# Nanobody design review: a Vibrio HPt domain-containing protein

Target, an HPt domain-containing protein from Vibrio: MIDLTHFWNAADHDPVLAQQLAEMYIDTVQQTAAQVDDALNNDDRHMICELVHRLKGSTAILGFSQQQSTLDELYQYSKSATMIELTSMPHDIQTLLSPILDRLRREFTE

Starting nanobody, numbered sequentially along the chain: QVQLVESGGGLVQVGGSLRLSCVVSGSISSFSIMGWYRQAPGKRREMVADILSDGSTDYAGSVKGRFTISRDNAKKTSYLQMNNVKPEDTGVYYCRLLSKGVYWGQGTQVTVSS

Structure prediction before any mutation:
């Protein structure tokens, strides 16, 4: 069960801002997964690390601390794992964050 | 230290069934993803199935309806039930764990014969 208490605080309890933040976060997660896949195809570890680090920050700011903690583990992994081992990264991002995206879609984007 | 050991691979006839197991030694966090990937000769390693600690699952389109992933949290084990296998299912099957880190098993060979 995804708790939205901290998300509402980040939205200053404003329903219009909450909808905008939800839509932006959903888009950010999808874009980030696609960009990590592109970076894998280009053997660009630096970009993978940067993308995961940014996603961790965005997730933390919106108050999803459990997922932020796991994203930090993925970030540390991205710094040293082989490129073959990182092939799961785009899927891991989507699988980890899908409960948040599903909860936000139900609440804000219908 | 976390280690993953796959078992259950082998030769199976087209249309047959096979059950793979992956046992995790070491600690698993309360939130975790167990999964199976496979690699055919000359191809990239690809996702087959994932199962989260809450029991939710995801499957590659090519195996939906034929394969079932399950997990036993008490035994720290995931299972991949492979039914109605096809020649394209041939490959090395790797279990993996996302917990406090990402871990891969050594792989188990599955060969589908006519």

All structures and effects on binding were computed rather than measured, with each outcome reflecting how a structure prediction model judged the interface.

## 1. F31→L/S53→T/S56→T

The mutant F31→L/S53→T/S56→T ranked higher than the starting design and became the parent. In CDR1, F31 had rested against target L96; leucine kept that contact and also reached target Q66 and Q67. In CDR2, T56 came within grazing distance of target T95, S98 and P99, while position 53 still had no stable partner. Binder S30 also gained a hydrogen bond to target Q66, and binder D50 lost one to target H91. This mutant alone could not apportion the credit.

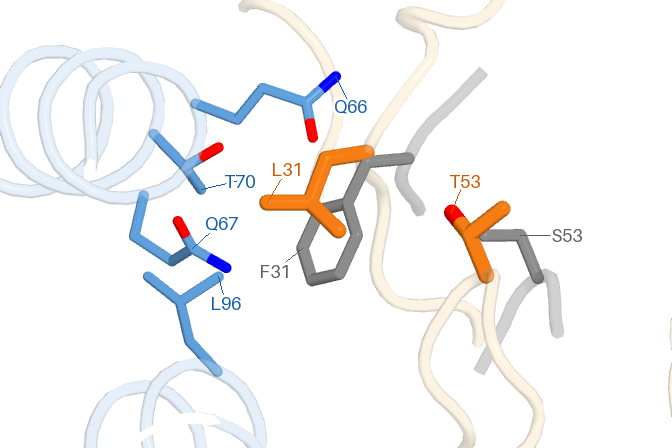
F31→L/S53→T with target Q66, Q67, T70 and L96, showing old side chains in gray, new ones in orange and target residues in blue. Throughout, dashed lines are the polar contacts of just the one model drawn; the text counts only contacts that most of the models share.

## 2. K100→N

K100→N in CDR3 was predicted to be neutral, and the parent was retained. Lysine had lain against target E73 and made a backbone hydrogen bond to it, whereas asparagine only brushed it. That contact apparently contributed little.

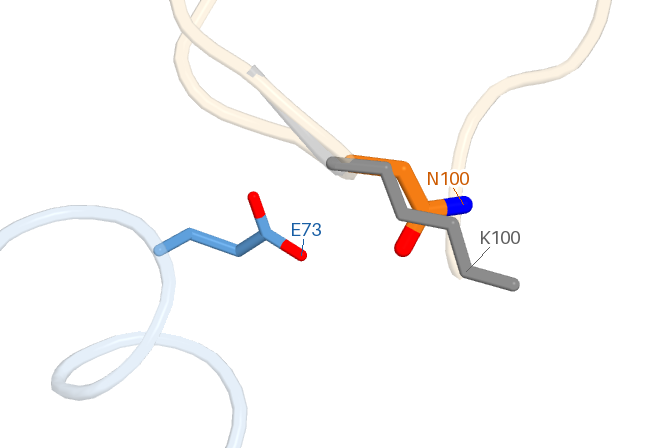
K100→N beside target E73.

## 3. T56→S

Reverting CDR2 with T56→S lowered predicted affinity, so threonine stayed. Of its light contacts with target T95, S98 and P99, serine preserved only the last. The extra methyl group of threonine probably helped cover this edge of the site.

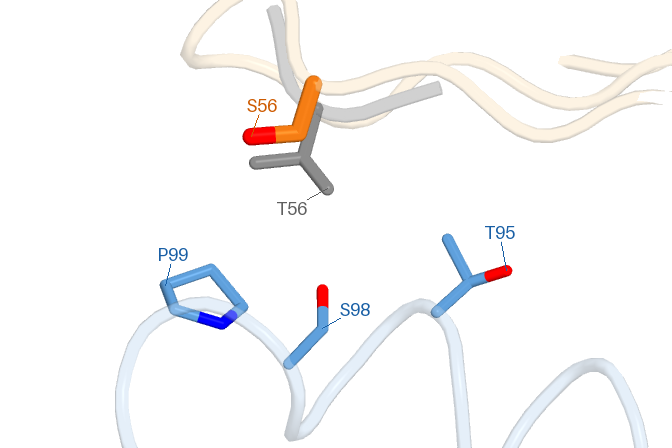
T56→S with target T95, S98 and P99.

## 4. L31→F

The CDR1 reversion L31→F ranked far lower than the parent. Leucine had fitted against target Q66, Q67 and L96, but the mutant could not be placed reliably on the target. The aromatic ring may have suited this patch less well, although the starting design had accommodated it, so the contacts did not explain the size of the drop.

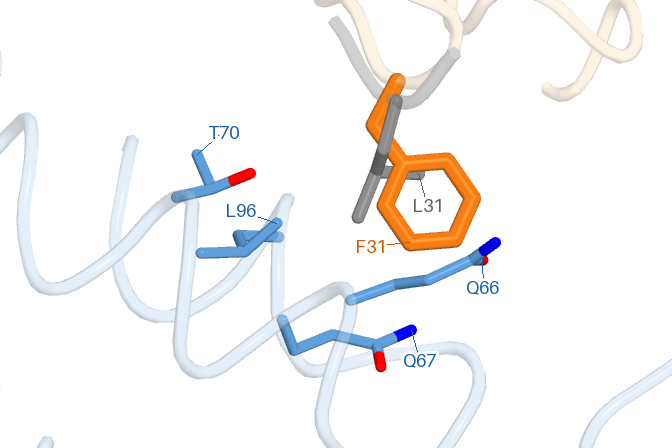
L31→F with target Q66, Q67, T70 and L96.

## 5. L31→V/D54→E/G101→L

Predicted affinity was much lower for L31→V/D54→E/G101→L, which altered every CDR and yielded no dependable complex. In the parent, L31 met target Q66, Q67 and L96, while D54 and G101 merely skimmed target P99 and E73, respectively. Valine may have been too short, or CDR3 may have needed the flexibility of glycine; the effects could not be separated.

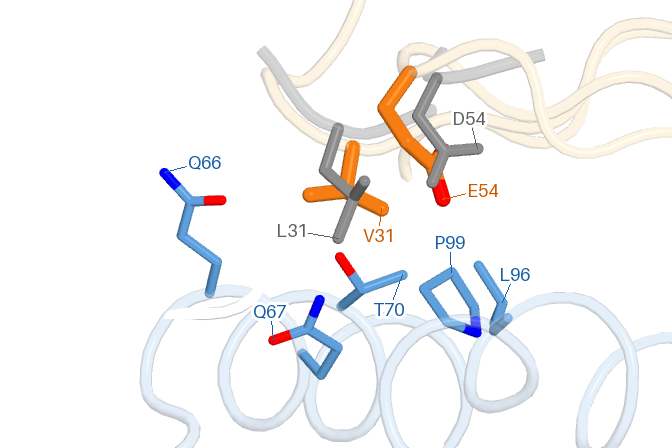
L31→V/D54→E with target Q66, Q67, T70, L96 and P99.

## 6. D54→P/L98→F/S99→V

D54→P/L98→F/S99→V was predicted to be strongly deleterious, and its binding mode was uncertain. L98 in CDR3 had sat among target T70, L74 and D92, with binder D54 and S99 at the fringe of the interface. Crowding by phenylalanine was one plausible cause, but proline and the β-branched valine could also have distorted their loops.

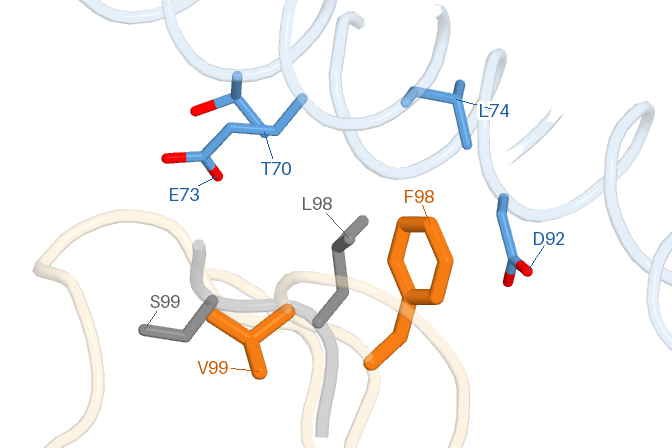
L98→F/S99→V with target T70, E73, L74 and D92.

## 7. L98→Y

The single replacement L98→Y ranked far lower, leaving the parent unchanged. No trustworthy arrangement emerged to show what replaced the contacts of leucine with target T70, L74 and D92. The result suggested that this space between target helices suited a medium aliphatic side chain better than a large aromatic one.

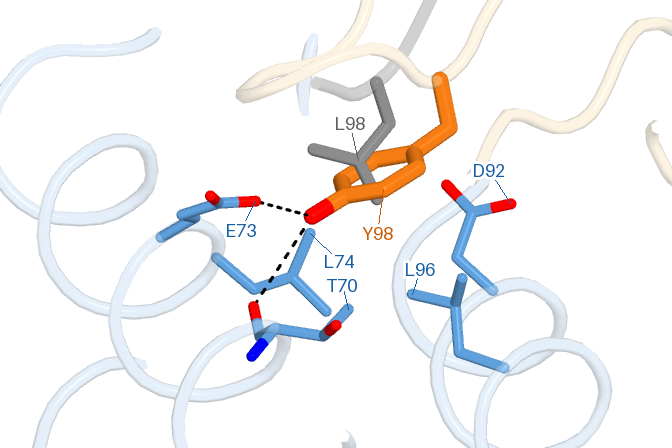
L98→Y with target T70, E73, L74, D92 and L96.

## 8. L98→I/S99→A/K100→R

With L98→I/S99→A/K100→R in CDR3, predicted affinity was lower. Isoleucine held on to target L74 and D92 but lost T70. Alanine, like serine, only grazed target E73, and arginine gave up the closer contact and backbone hydrogen bond that lysine had made there. The hydrogen bond from binder D50 to target T95 also disappeared. Altered branching at position 98 may have mattered, but it was not tested alone.

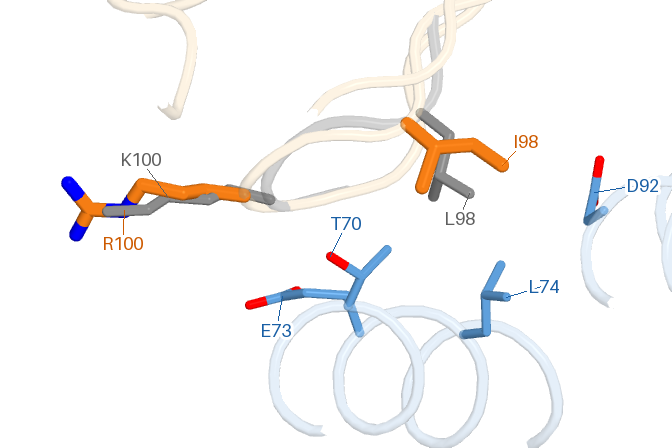
L98→I/K100→R with target T70, E73, L74 and D92.

## 9. R96→N

R96→N, at the base of CDR3, ranked far higher and became the new parent. Arginine had formed a salt bridge with target D92 and a hydrogen bond to target S88, whereas asparagine touched S88 only lightly. Elsewhere, framework Y37 gained packing against target T87 and H91, and binder V102 gained a backbone hydrogen bond to target Y77. The shorter side chain probably let the surrounding surfaces settle together. A salt bridge need not repay the cost of accommodating and desolvating a long charged residue.

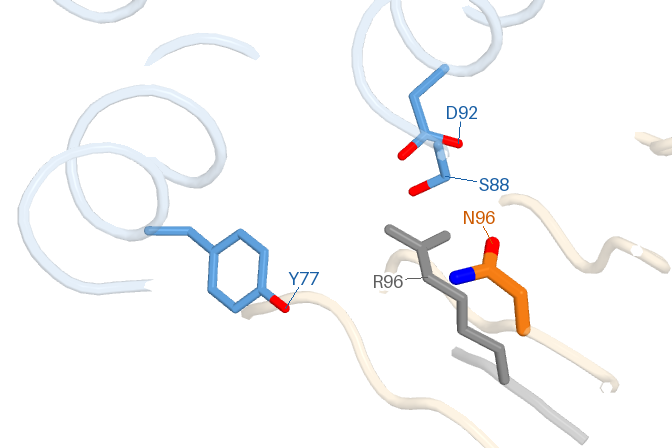
R96→N with target Y77, S88 and D92.

## 10. L98→Y/K100→S/V102→Y

The CDR3 mutant L98→Y/K100→S/V102→Y had much lower predicted affinity than the new parent. Y98 hydrogen-bonded to the target backbone at T70 and L74, and S100 to target E73. Y102 spread beyond target Y77 to L74, E85, L86 and M89 and hydrogen-bonded to D92. However, binder I33, Y37 and W104 lost their respective packing with target T95, T87 and E85. The added bulk may have won local contacts at the expense of the wider fit, consistent with the earlier result for L98→Y alone.

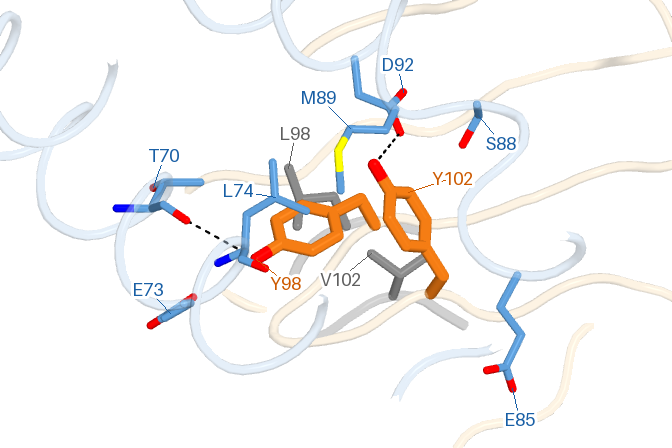
L98→Y/V102→Y with target T70, E73, L74, E85, S88, M89 and D92.

## 11. L98→I/S99→D/V102→M

L98→I/S99→D/V102→M ranked far lower, with no convincing placement on the target. It disturbed both L98, which had contacted target T70, L74 and D92, and V102, which had contacted target Y77. It also put an aspartate near the acidic target E73. Charge repulsion, poorer packing or both could have been responsible.

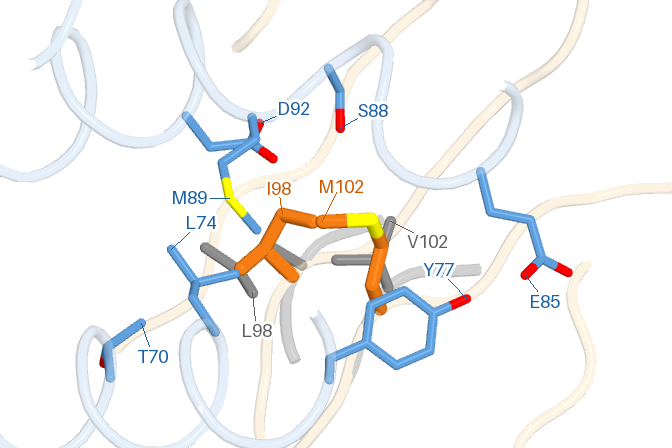
L98→I/V102→M with target T70, L74, Y77, E85, S88, M89 and D92.

## 12. L52→Q

In CDR2, L52→Q was predicted to be strongly deleterious. Leucine had covered the nonpolar target residues L96 and P99; glutamine moved to target T95 and hydrogen-bonded to its backbone. Binder D50 and D58 picked up contacts with target H91, but binder I33 lost target D92, and binder Y37 lost target T87 and H91. New polar interactions seemingly could not compensate for leaving the hydrophobic patch.

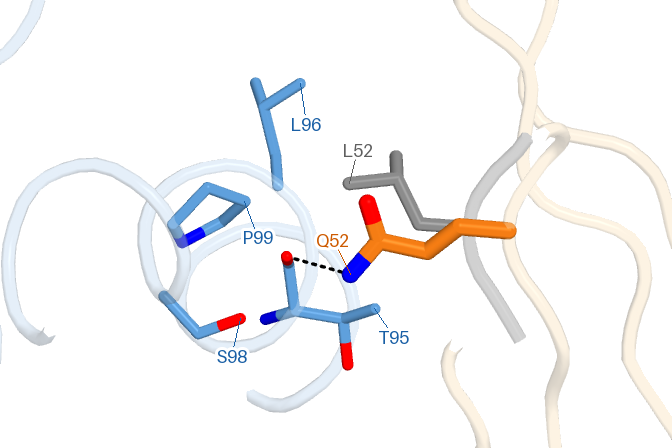
L52→Q with target T95, L96, S98 and P99.

## 13. D54→Q

D54→Q ranked about level with the parent and was not carried forward. Aspartate had made only glancing contact with target P99, and glutamine found no consistent partner, suggesting a peripheral CDR2 position. Binder Y37 lost target T87 and H91, and binder L98 lost target T70, without evident cost, so those contacts were probably not decisive by themselves.

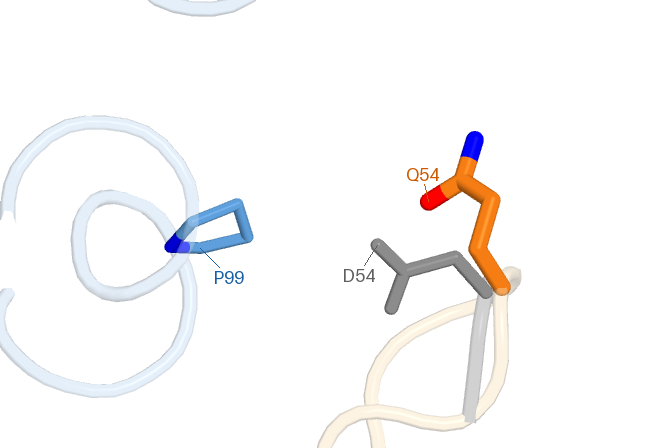
D54→Q beside target P99.

## 14. V102→I

V102→I in CDR3 was predicted to be beneficial and was adopted into the parent. Isoleucine preserved the packing and backbone hydrogen bond with target Y77 while extending to target L74 and L86. Better filling of this hydrophobic patch appeared to outweigh the losses: binder Y37 against target H91, binder L98 against target T70, and the backbone hydrogen bond from binder K100 to target E73.

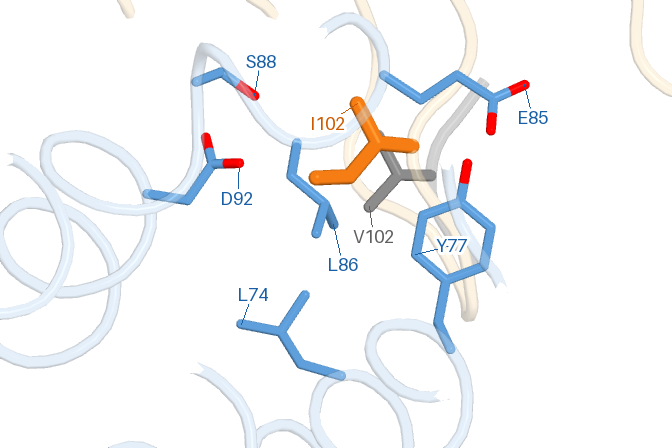
V102→I with target L74, Y77, E85, L86, S88 and D92.

## 15. D50→K/G101→F/I102→W

Predicted affinity fell sharply with D50→K/G101→F/I102→W, and no reliable complex was obtained. D50 in CDR2 had hydrogen-bonded to target T95 while lying near the like charge of target D92. Lysine could in principle have relieved that repulsion, but it arrived alongside large CDR3 rings that may have crowded target L74, Y77 and L86. The effect of the charge reversal itself remained unknown.

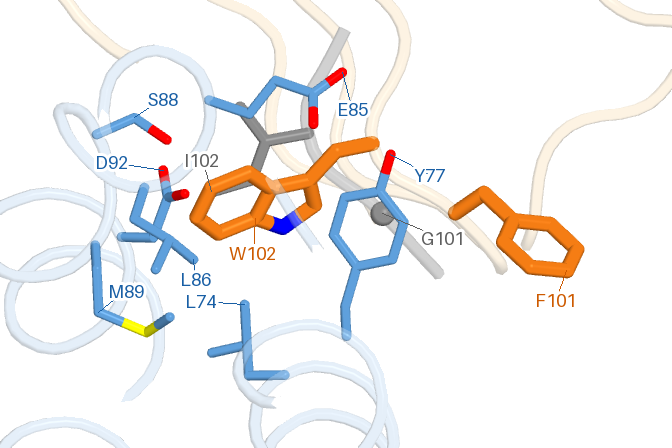
G101→F/I102→W with target L74, Y77, E85, L86, S88, M89 and D92.

## 16. I102→H

I102→H ranked far lower, so isoleucine was kept. Histidine stayed against target Y77 and formed hydrogen bonds to target S88 and D92, but it lost target L74 and L86 and the backbone hydrogen bond to Y77. Binder K100 and W104 also lost packing with target E73 and T87, respectively. A polar ring appeared to be a poor substitute for aliphatic packing here.

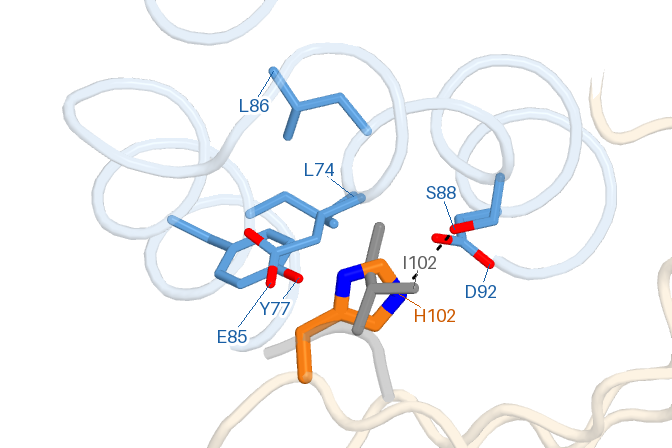
I102→H with target L74, Y77, E85, L86, S88 and D92.

## The final design and what the predictions favored

The highest-ranked design was mutant 14, carrying F31→L/S53→T/S56→T/R96→N/V102→I. It ranked far above the start, and its interface was predicted with confidence.

Final sequence: QVQLVESGGGLVQVGGSLRLSCVVSGSISSLSIMGWYRQAPGKRREMVADILTDGTTDYAGSVKGRFTISRDNAKKTSYLQMNNVKPEDTGVYYCNLLSKGIYWGQGTQVTVSS

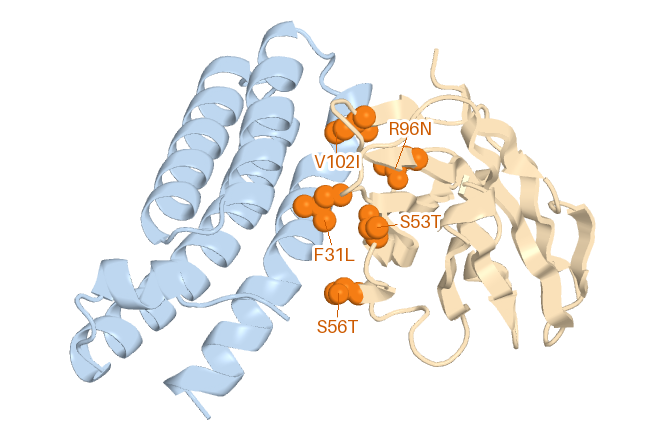
The final complex, with the target in pale blue, the binder in pale orange and side chains that differ from the start as orange spheres.

On this helical surface, the predictions favored medium aliphatic side chains in the binder: L31 against target Q66 and L96, L52 against target L96 and P99, L98 against target D92, and I102 against target L74, Y77 and L86. At binder position 96 they preferred a compact, neutral asparagine, hydrogen-bonded to target S88 in the final model, over arginine. At position 56 they preferred threonine to serine.

Binder I33, D50 and framework Y37, M47 and W104 supported the interface along the target stretch from E85 to L96, although none was varied alone. Binder positions 54 and 100 each tolerated a neutral polar replacement.

The predictions argued against aromatic residues at binder positions 31 and 98, glutamine at 52 and histidine at 102. Larger rings at 102 also fared badly, though only tested in combination. Overall, close nonpolar fit was favored over extra bulk or extra hydrogen bonds.